An acidic protein surface poses a difficult chemical problem: its carboxylates are well hydrated, and a binder must replace the water it displaces with suitable polar partners. The site considered here, on a DUF6673 family protein from Fournierella sp., combined helices rich in aspartate and glutamate with adjoining loops, and the binder was a 112-residue nanobody. None of these nanobodies was made or assayed, so all structures and binding effects are predictions.

Target sequence: MLDIHGVQIDFDITCPQDLRRYRSAGEKMKSAAQDICEPPDGTASDEAFDQYVAFIETQCRLATDFIDEAFGEGVCDQLLGPKTSLEKLLDLCDEIGRAVEQQGSQLEIKLTRYKPNRTTRRAKV

Starting nanobody: EVQLVESGGGLVQAGGSLRLSCVASGIDIGDARLAWYRQPPGNERDWVATINKDRSSEADSVKGRFTVSRDNAKNTLYLQMNSLEPEDTATYYCWDRIGSIWGQGTLVTVSS

A model of the two together, with the target as the first chain:
């Protein structure tokens, strides 16, 4: 379980299904991001402003889809409420990512203590 | 242009049921990120329920009593509210997260 601001997220890095879901969601987001052009200077014209807004909306969609696919439907609603902000979505991704990394570090420590041999050093897979 | 129009609100006795509708236009609800929120009198808007494809998630305060569903042919999102309590009194809104589009809201009043 992850605890993000009191919200319990059913994720366990030692659960193969959760790991596959996390990786699959991350790969989808990375692939979709490769097709996105850099944003225009939104102050250059009305058309550039509209393109900048569409860029921001696309980024918000990618982040929202990643979070909800990897960690569960409704997580964005529970943690961020009804305002959509790219900054807040990216901050949430970073916060969840750090919590997941902490699970991985704890697993590595436990494996080292329990069986101190070279096979336990593969936990980063 | 995206529009969301809620309907189905009204006055209902505690223990009763009510079904809310949100008709969307300008988007396909199968592709949208739509949710139900509610605003109790004098309070902020609270999340109620979300449906994505065939999966749903409801706030703990309404879980087991409220069910969110959709009809793609009518481009309509529904909220079935059962076992209503006075604490459920609020204006209920349909919301599109990505476009930040709200409907006008529909008032639900639950009397004891």
């Amino acid at each position: 379980m992850l605890d993000i601001h009191g919200v319990q997220i059913d994720f366990d890095i030692t659960c193969p299904q959760d790991l596959r879901r996390y990786r699959s969601a991350g790969e989808k987001m990375k692939s979709a991001a490769q097709d996105i052009c850099e944003p225009p200077d939104g102050t250059a014209s009305d058309e550039a402003f509209d393109q900048y807004v569409a860029f921001i909306e696309t980024q918000c969609r990618l982040a929202t889809d990643f979070i909800d696919e990897a960690f569960g439907e409704g997580v964005c609603d529970q943690l961020l409420g009804p305002k959509t902000s790219l900054e807040k979505l990216l901050d949430l991704c970073d916060e969840i990512g750090r919590a997941v990394e902490q699970q991985g570090s704890q697993l590595e420590i436990k494996l080292t203590r329990y069986k101190p041999n070279r096979t336990t050093r593969r936990a980063k897979v | 242009e995206v529009q969301l129009v809620e309907s189905g609100g009204g006055l209902v006795q505690a223990g009763g049921s009510l079904r809310l509708s949100c008709v969307a236009s300008g988007i396909d609800i199968g592709d949208a990120r739509l949710a139900w929120y509610r605003q109790p009198p004098g309070n902020e808007r609270d999340w109620v329920a979300t449906i994505n494809k065939d999966r749903s998630s409801e706030a703990d305060s309404v879980k087991g009593r409220f069910t969110v569903s959709r009809d793609n042919a009518k481009n309509t999102l529904y909220l079935q509210m059962n076992s209503l309590e006075p604490e459920d009194t609020a204006t209920y809104y349909c919301w599109d997260r990505i476009g930040s589009i709200w409907g006008q809201g529909t008032l639900v009043t639950v009397s004891s």

Residues were numbered sequentially along each chain, without an antibody numbering scheme. At the start, the binder's Y37, T50 and R97 converged on target D77, while its Y37, W95 and W102 lay against target P82.

## Mutant 1: positions 95 and 100

Changing W to F at position 95 and S to K at position 100, both in CDR3, was predicted to weaken binding greatly. Binder W95 had rested on target P82, and binder S100 had grazed target T84. The smaller ring may have covered the proline poorly, but the mutant had no reliable binding mode, and neither mutation was tested alone.

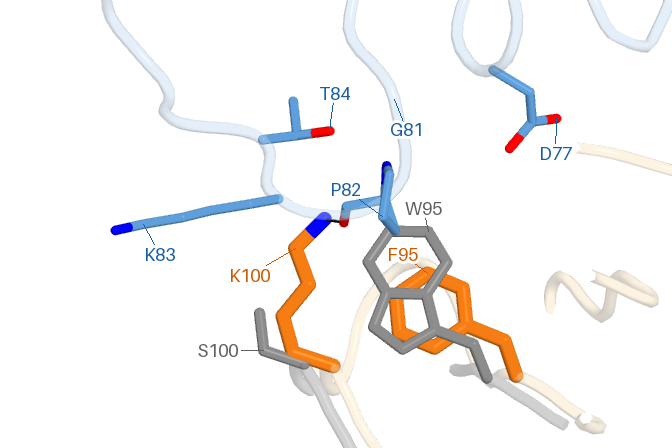
W to F at position 95 and S to K at position 100 near target P82 and T84, with old side chains gray, new ones orange and target residues blue. Dashes in these pictures mark polar contacts in a single prediction; the discussion ignores those that don't recur across predictions.

## Mutant 2: position 54

D to R at position 54, in CDR2, scored below the starting design. Neither side chain made a lasting target contact. Binder I98 lost its contact with target E57, but the link to this mutation was unclear.

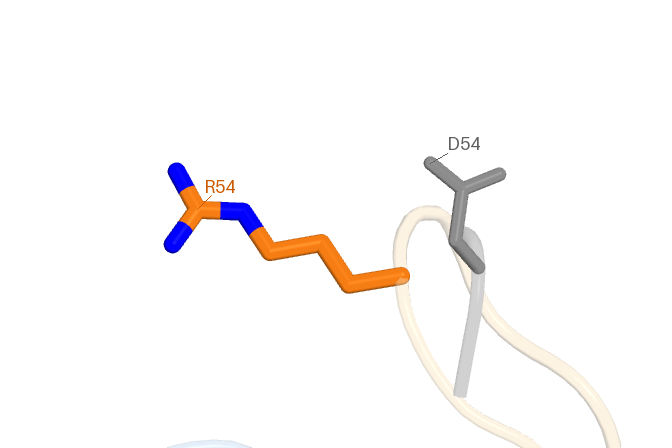
D to R at position 54, with the old binder laid onto the new pose and no target residue close enough to draw.

## Mutant 3: positions 31, 33 and 97

D to S at position 31, R to Y at position 33 and R to E at position 97 were together predicted to be strongly deleterious. No dependable complex emerged. The two CDR1 residues had made little contact, whereas binder R97 had formed a salt bridge with target D77 and hydrogen bonds with target G81 and T84. A glutamate there might have been repelled by that aspartate, although its effect was not isolated.

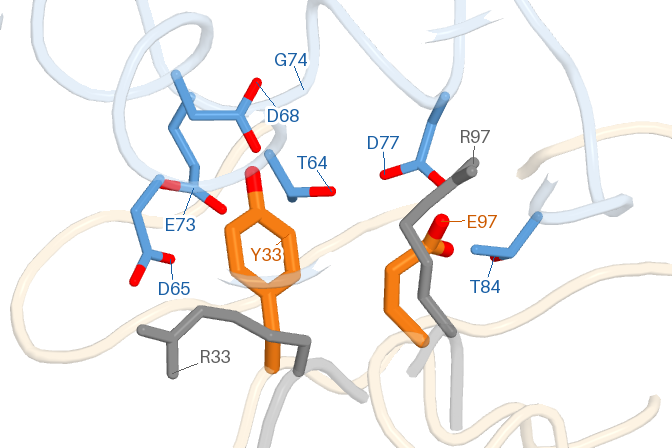
R to E at position 97 and R to Y at position 33, laid onto the earlier pose near target D68, E73 and D77.

## Mutant 4: position 99

G to K at position 99, in CDR3, was predicted to strengthen binding. The glycine had hardly reached target E57; the lysine lay against it and formed a salt bridge. This added contact plausibly outweighed the loss of packing between binder R97 and target T84. The mutant became the best design so far.

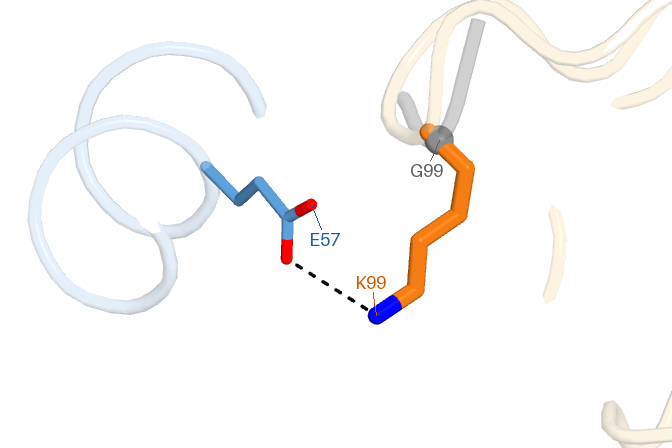
G to K at position 99 beside target E57.

## Mutant 5: positions 52, 55 and 56

Three CDR2 mutations, N to K at position 52, R to Q at position 55 and S to F at position 56, scored below the best design so far. Binder K52 gained salt bridges with target D65 and E69, but those from binder R55 to target E69 and E73 disappeared. Neither Q55 nor F56 engaged the target. The new ion pairs apparently did not offset the other changes.

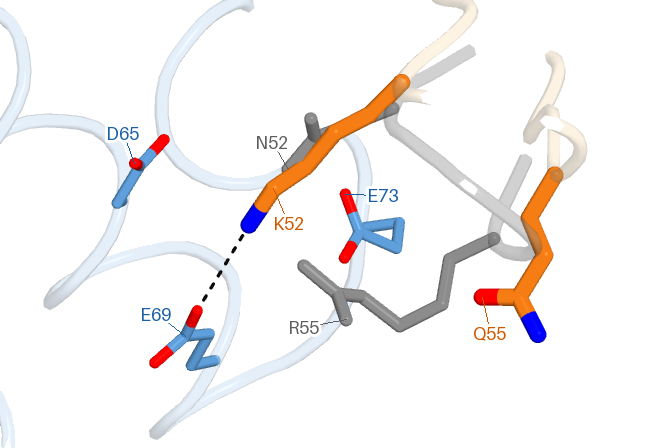
N to K at position 52 and R to Q at position 55 near target D65, E69 and E73.

## Mutant 6: positions 56 and 57

S to V at position 56 with S to T at position 57 was predicted to be deleterious. Binder T57 preserved the serine's hydrogen bond to the backbone of target E73, while V56 lost a marginal contact with that residue. Binder R97 also stopped packing against target C76. These small shifts offered no clear explanation.

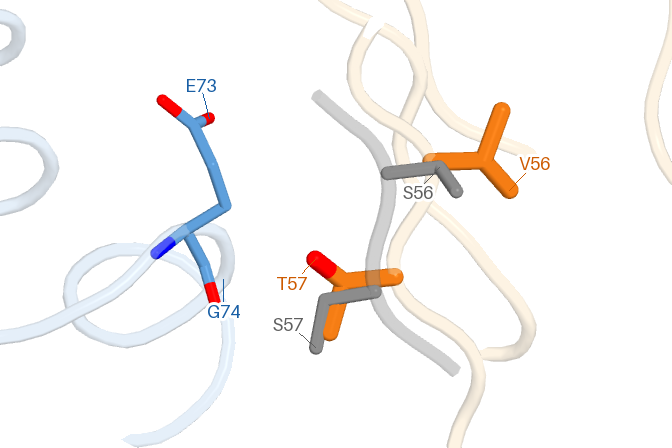
S to V at position 56 and S to T at position 57 near target E73 and G74.

## Mutant 7: position 54

D to R at position 54, now alongside binder K99, was predicted to be neutral. The arginine again found no steady partner, showing that added positive charge did not automatically help against an acidic surface.

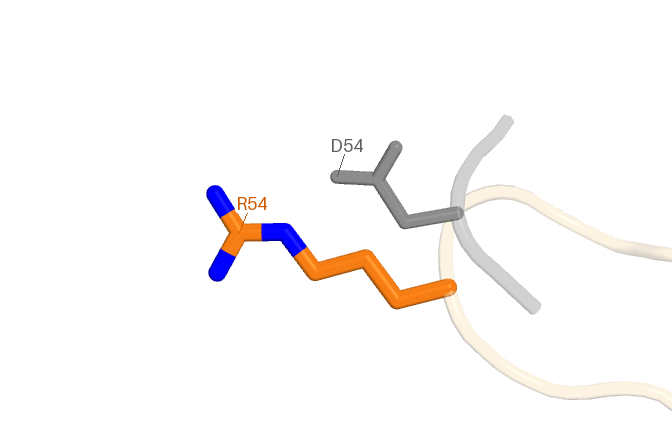
D to R at position 54, with no target residue close enough to draw.

## Mutant 8: positions 31 and 97

D to Q at position 31 with R to L at position 97 scored about level with the best design so far. Binder position 31 lost a backbone hydrogen bond to target R61. The leucine gave up the salt bridge with target D77, but packed against target T64 and L80 and kept the backbone hydrogen bond to target T84. Binder R33 meanwhile exchanged target D65 for D77. Nonpolar packing and this substitute ion pair may have compensated for the missing arginine.

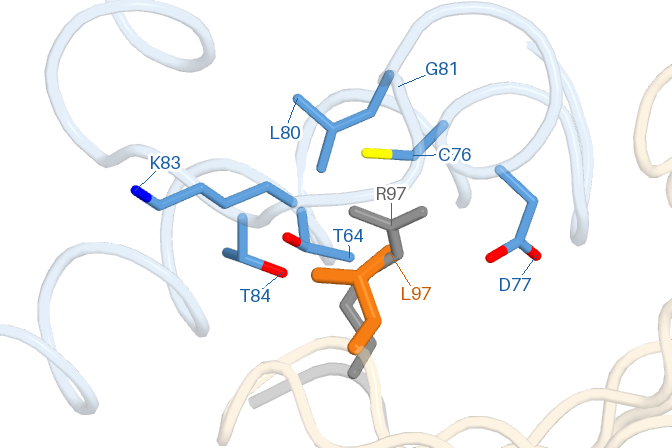
R to L at position 97 among target T64, D77, L80 and T84.

## Mutant 9: positions 50 and 56

T to S at position 50 and S to G at position 56 left predicted binding essentially unchanged. Binder S50 kept a hydroxyl and its hydrogen bond to target D77, while G56 made no contact. Elsewhere, binder R55 lost its salt bridge with target E73, and binder R97 gained packing against target L80.

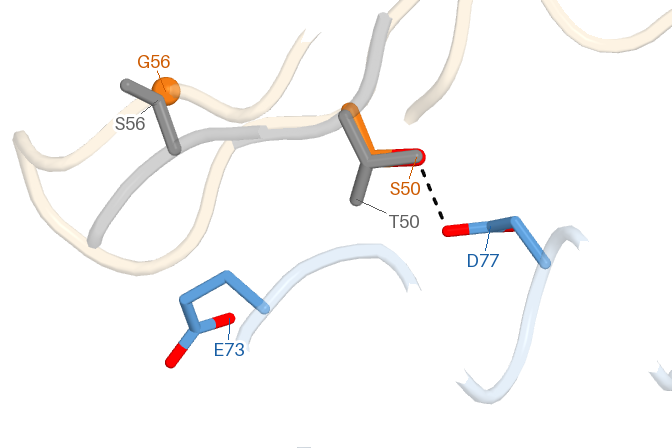
T to S at position 50 and S to G at position 56 near target E73 and D77.

## Mutant 10: positions 33 and 97

R to S at position 33 combined with R to D at position 97 scored far below the best design so far. The mutant could not be placed reliably on the target. In the parent, binder R33 paired with target D65, D68 and E73, and binder R97 with target D77. Removing both cations while adding a carboxylate probably destroyed this charge complementarity.

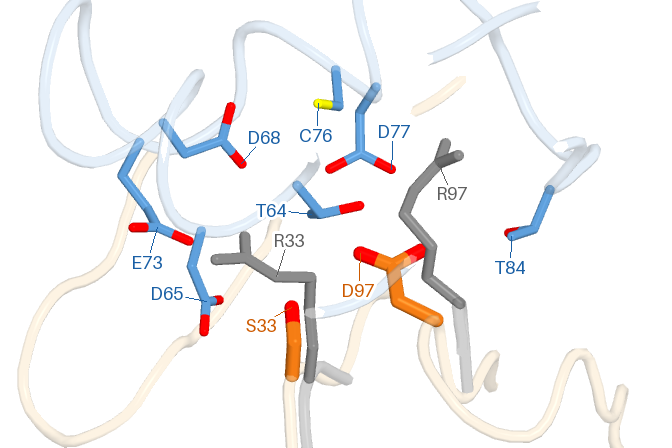
R to S at position 33 and R to D at position 97, laid onto the earlier pose near target D65, D68, E73 and D77.

## Mutant 11: position 99

K to R at position 99 was predicted to be neutral. The arginine still lay against target E57, though without the salt bridge, and binder R55 lost its ion pair with target E73. A long, basic side chain here seemed to matter more than exact pairing.

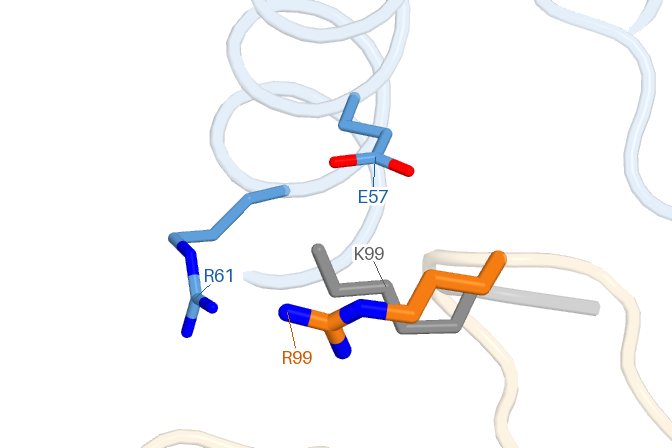
K to R at position 99 near target E57 and R61.

## Mutant 12: positions 50 and 55

T to A at position 50 with R to E at position 55 scored on a par with the best design so far. The alanine could not hydrogen bond to target D77. Binder E55 replaced salt bridges to target E69 and E73 with one to target R21, which may explain why the charge reversal was tolerated.

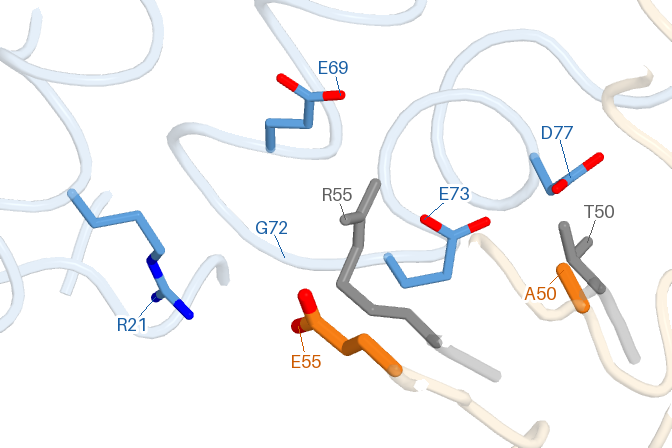
T to A at position 50 and R to E at position 55 near target R21, E69, E73 and D77.

## Mutant 13: positions 50 and 55

T to H at position 50 and R to N at position 55 were predicted to weaken binding. Binder H50 hydrogen bonded to target E73 and D77, while N55 touched target E73 without salt bridges. Those lost bridges were an incomplete explanation, since mutant 12 had tolerated their removal; the bulkier histidine may also have carried a cost.

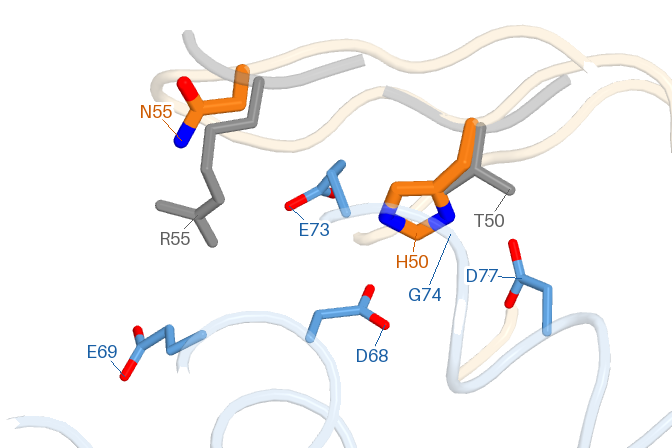
T to H at position 50 and R to N at position 55 near target E69, E73, G74 and D77.

## Mutant 14: positions 35 and 95

A to Y at position 35 with W to E at position 95 was predicted to be highly deleterious. No credible binding mode remained. Binder A35 had sat at the edge of target D77, where a tyrosine may not have fitted, and glutamate was a poor chemical substitute for the tryptophan covering target P82. Either mutation could have been responsible.

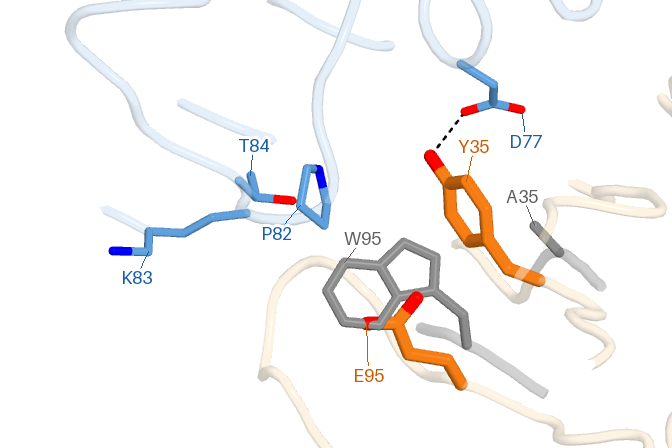
A to Y at position 35 and W to E at position 95 near target D77 and P82.

## Mutant 15: positions 54 and 55

D to R at position 54 together with R to G at position 55 scored above the best design so far. Binder R54 now formed salt bridges with target D65 and D68, although position 55 lost its own to target E69 and E73. Binder R33 shifted from target D65 to D77. Since R54 alone had never helped, the neighbouring glycine probably supplied the room or flexibility it needed. Both mutations were carried forward.

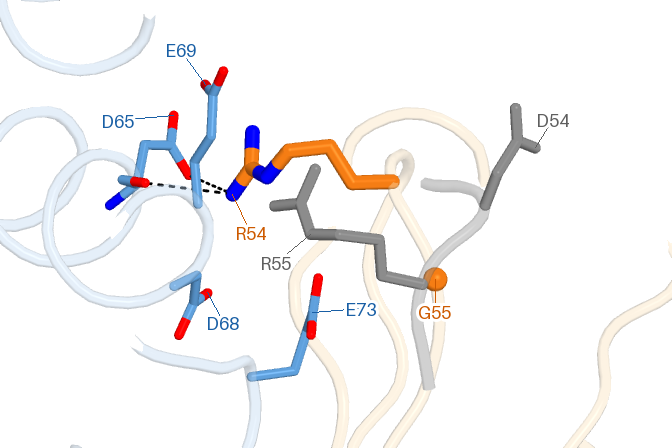
D to R at position 54 and R to G at position 55 near target D65, D68, E69 and E73, with the old binder laid onto the new pose.

## Mutant 16: position 56

S to G at position 56 was predicted to be deleterious. The serine had only brushed target E73, but without it binder R33 traded target D68 for D65 and approached the like-charged target R61. Because mutant 9 had tolerated this mutation, a second glycine beside binder G55 may have made the loop too mobile.

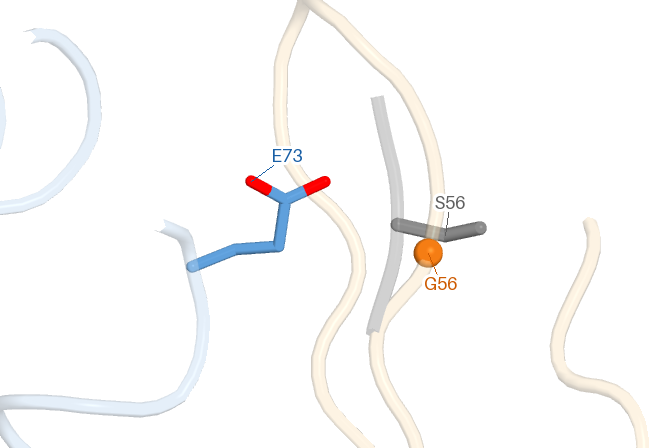
S to G at position 56 beside target E73.

## Mutant 17: positions 32, 52 and 100

A to K at position 32, N to S at position 52 and S to D at position 100 were jointly predicted to be beneficial. Binder position 52 switched its hydrogen bond from target D68 to E73, whereas K32 and D100 made no steady contact. In the framework, binder Y37 gained a hydrogen bond to the backbone of target G81, and binder R45 reached target P82, although a few contacts elsewhere were lost. The gain may have reflected better seating against this loop, but could not be assigned to one mutation. All three were retained.

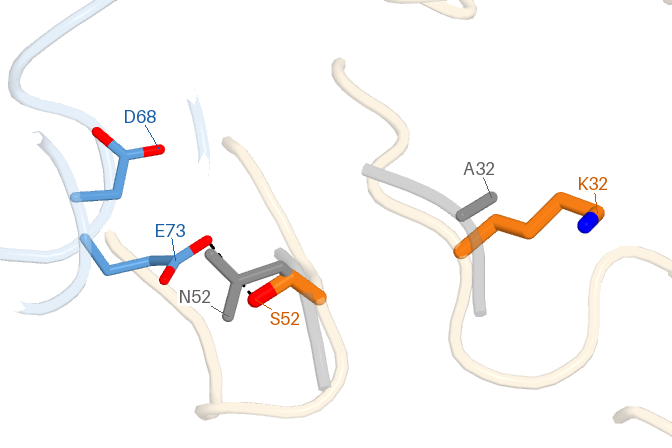
N to S at position 52 and A to K at position 32, with target D68 and E73.

## Mutant 18: positions 35, 55 and 99

A to N at position 35, G to H at position 55 and K to R at position 99 scored far below the best design so far. No trustworthy complex was obtained. Binder R99 had been tolerated earlier, so crowding near target D77 by binder N35, or loss of flexibility at binder position 55 near target E73, seemed likelier causes.

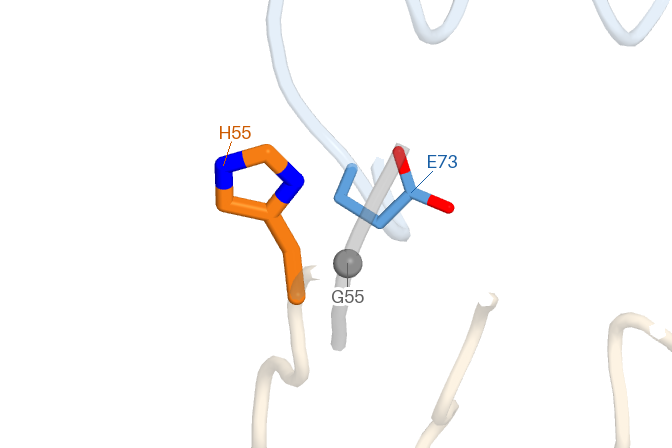
G to H at position 55 beside target E73.

## What the predictions favored

Mutant 17 was the best design overall, scoring far above the start with a confidently modelled interface. It carried K32, S52, R54, G55, K99 and D100.

Final nanobody: EVQLVESGGGLVQAGGSLRLSCVASGIDIGDKRLAWYRQPPGNERDWVATISKRGSSEADSVKGRFTVSRDNAKNTLYLQMNSLEPEDTATYYCWDRIKDIWGQGTLVTVSS

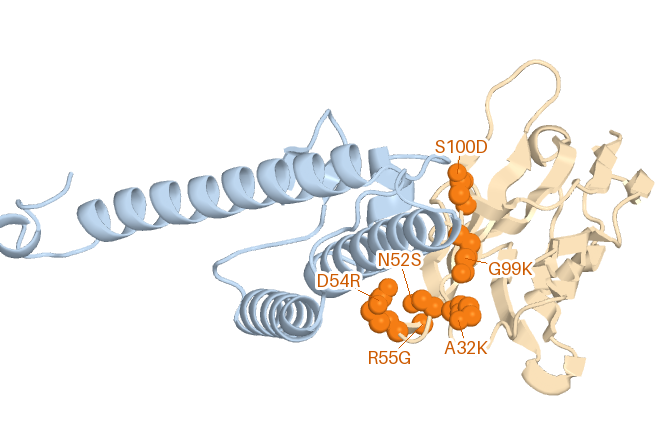
The final complex, with the target pale blue, the binder pale orange and side chains that differ from the start as orange spheres.

The predictions favored basic side chains positioned to reach particular carboxylates: binder R33 at target D68 and D77, binder R54 at target D65, D68 and E73, and lysine or arginine at binder position 99 beside target E57. Arginine at position 54 helped only when introduced with G55. Binder R97 engaged target D77 and the following loop, though leucine was tolerated in one combination.

Target D77 also accepted hydrogen bonds from binder Y37, W47 and T50, and target E73 from binder S52 and S57. Target P82 was covered chiefly by the aromatic rings of binder Y37, W95 and W102.

The predictions disfavored a glycine at binder position 56 next to G55. They also argued against replacing W95, enlarging A35, or making position 97 acidic while removing R33, although each of these was tested only in combination with other mutations.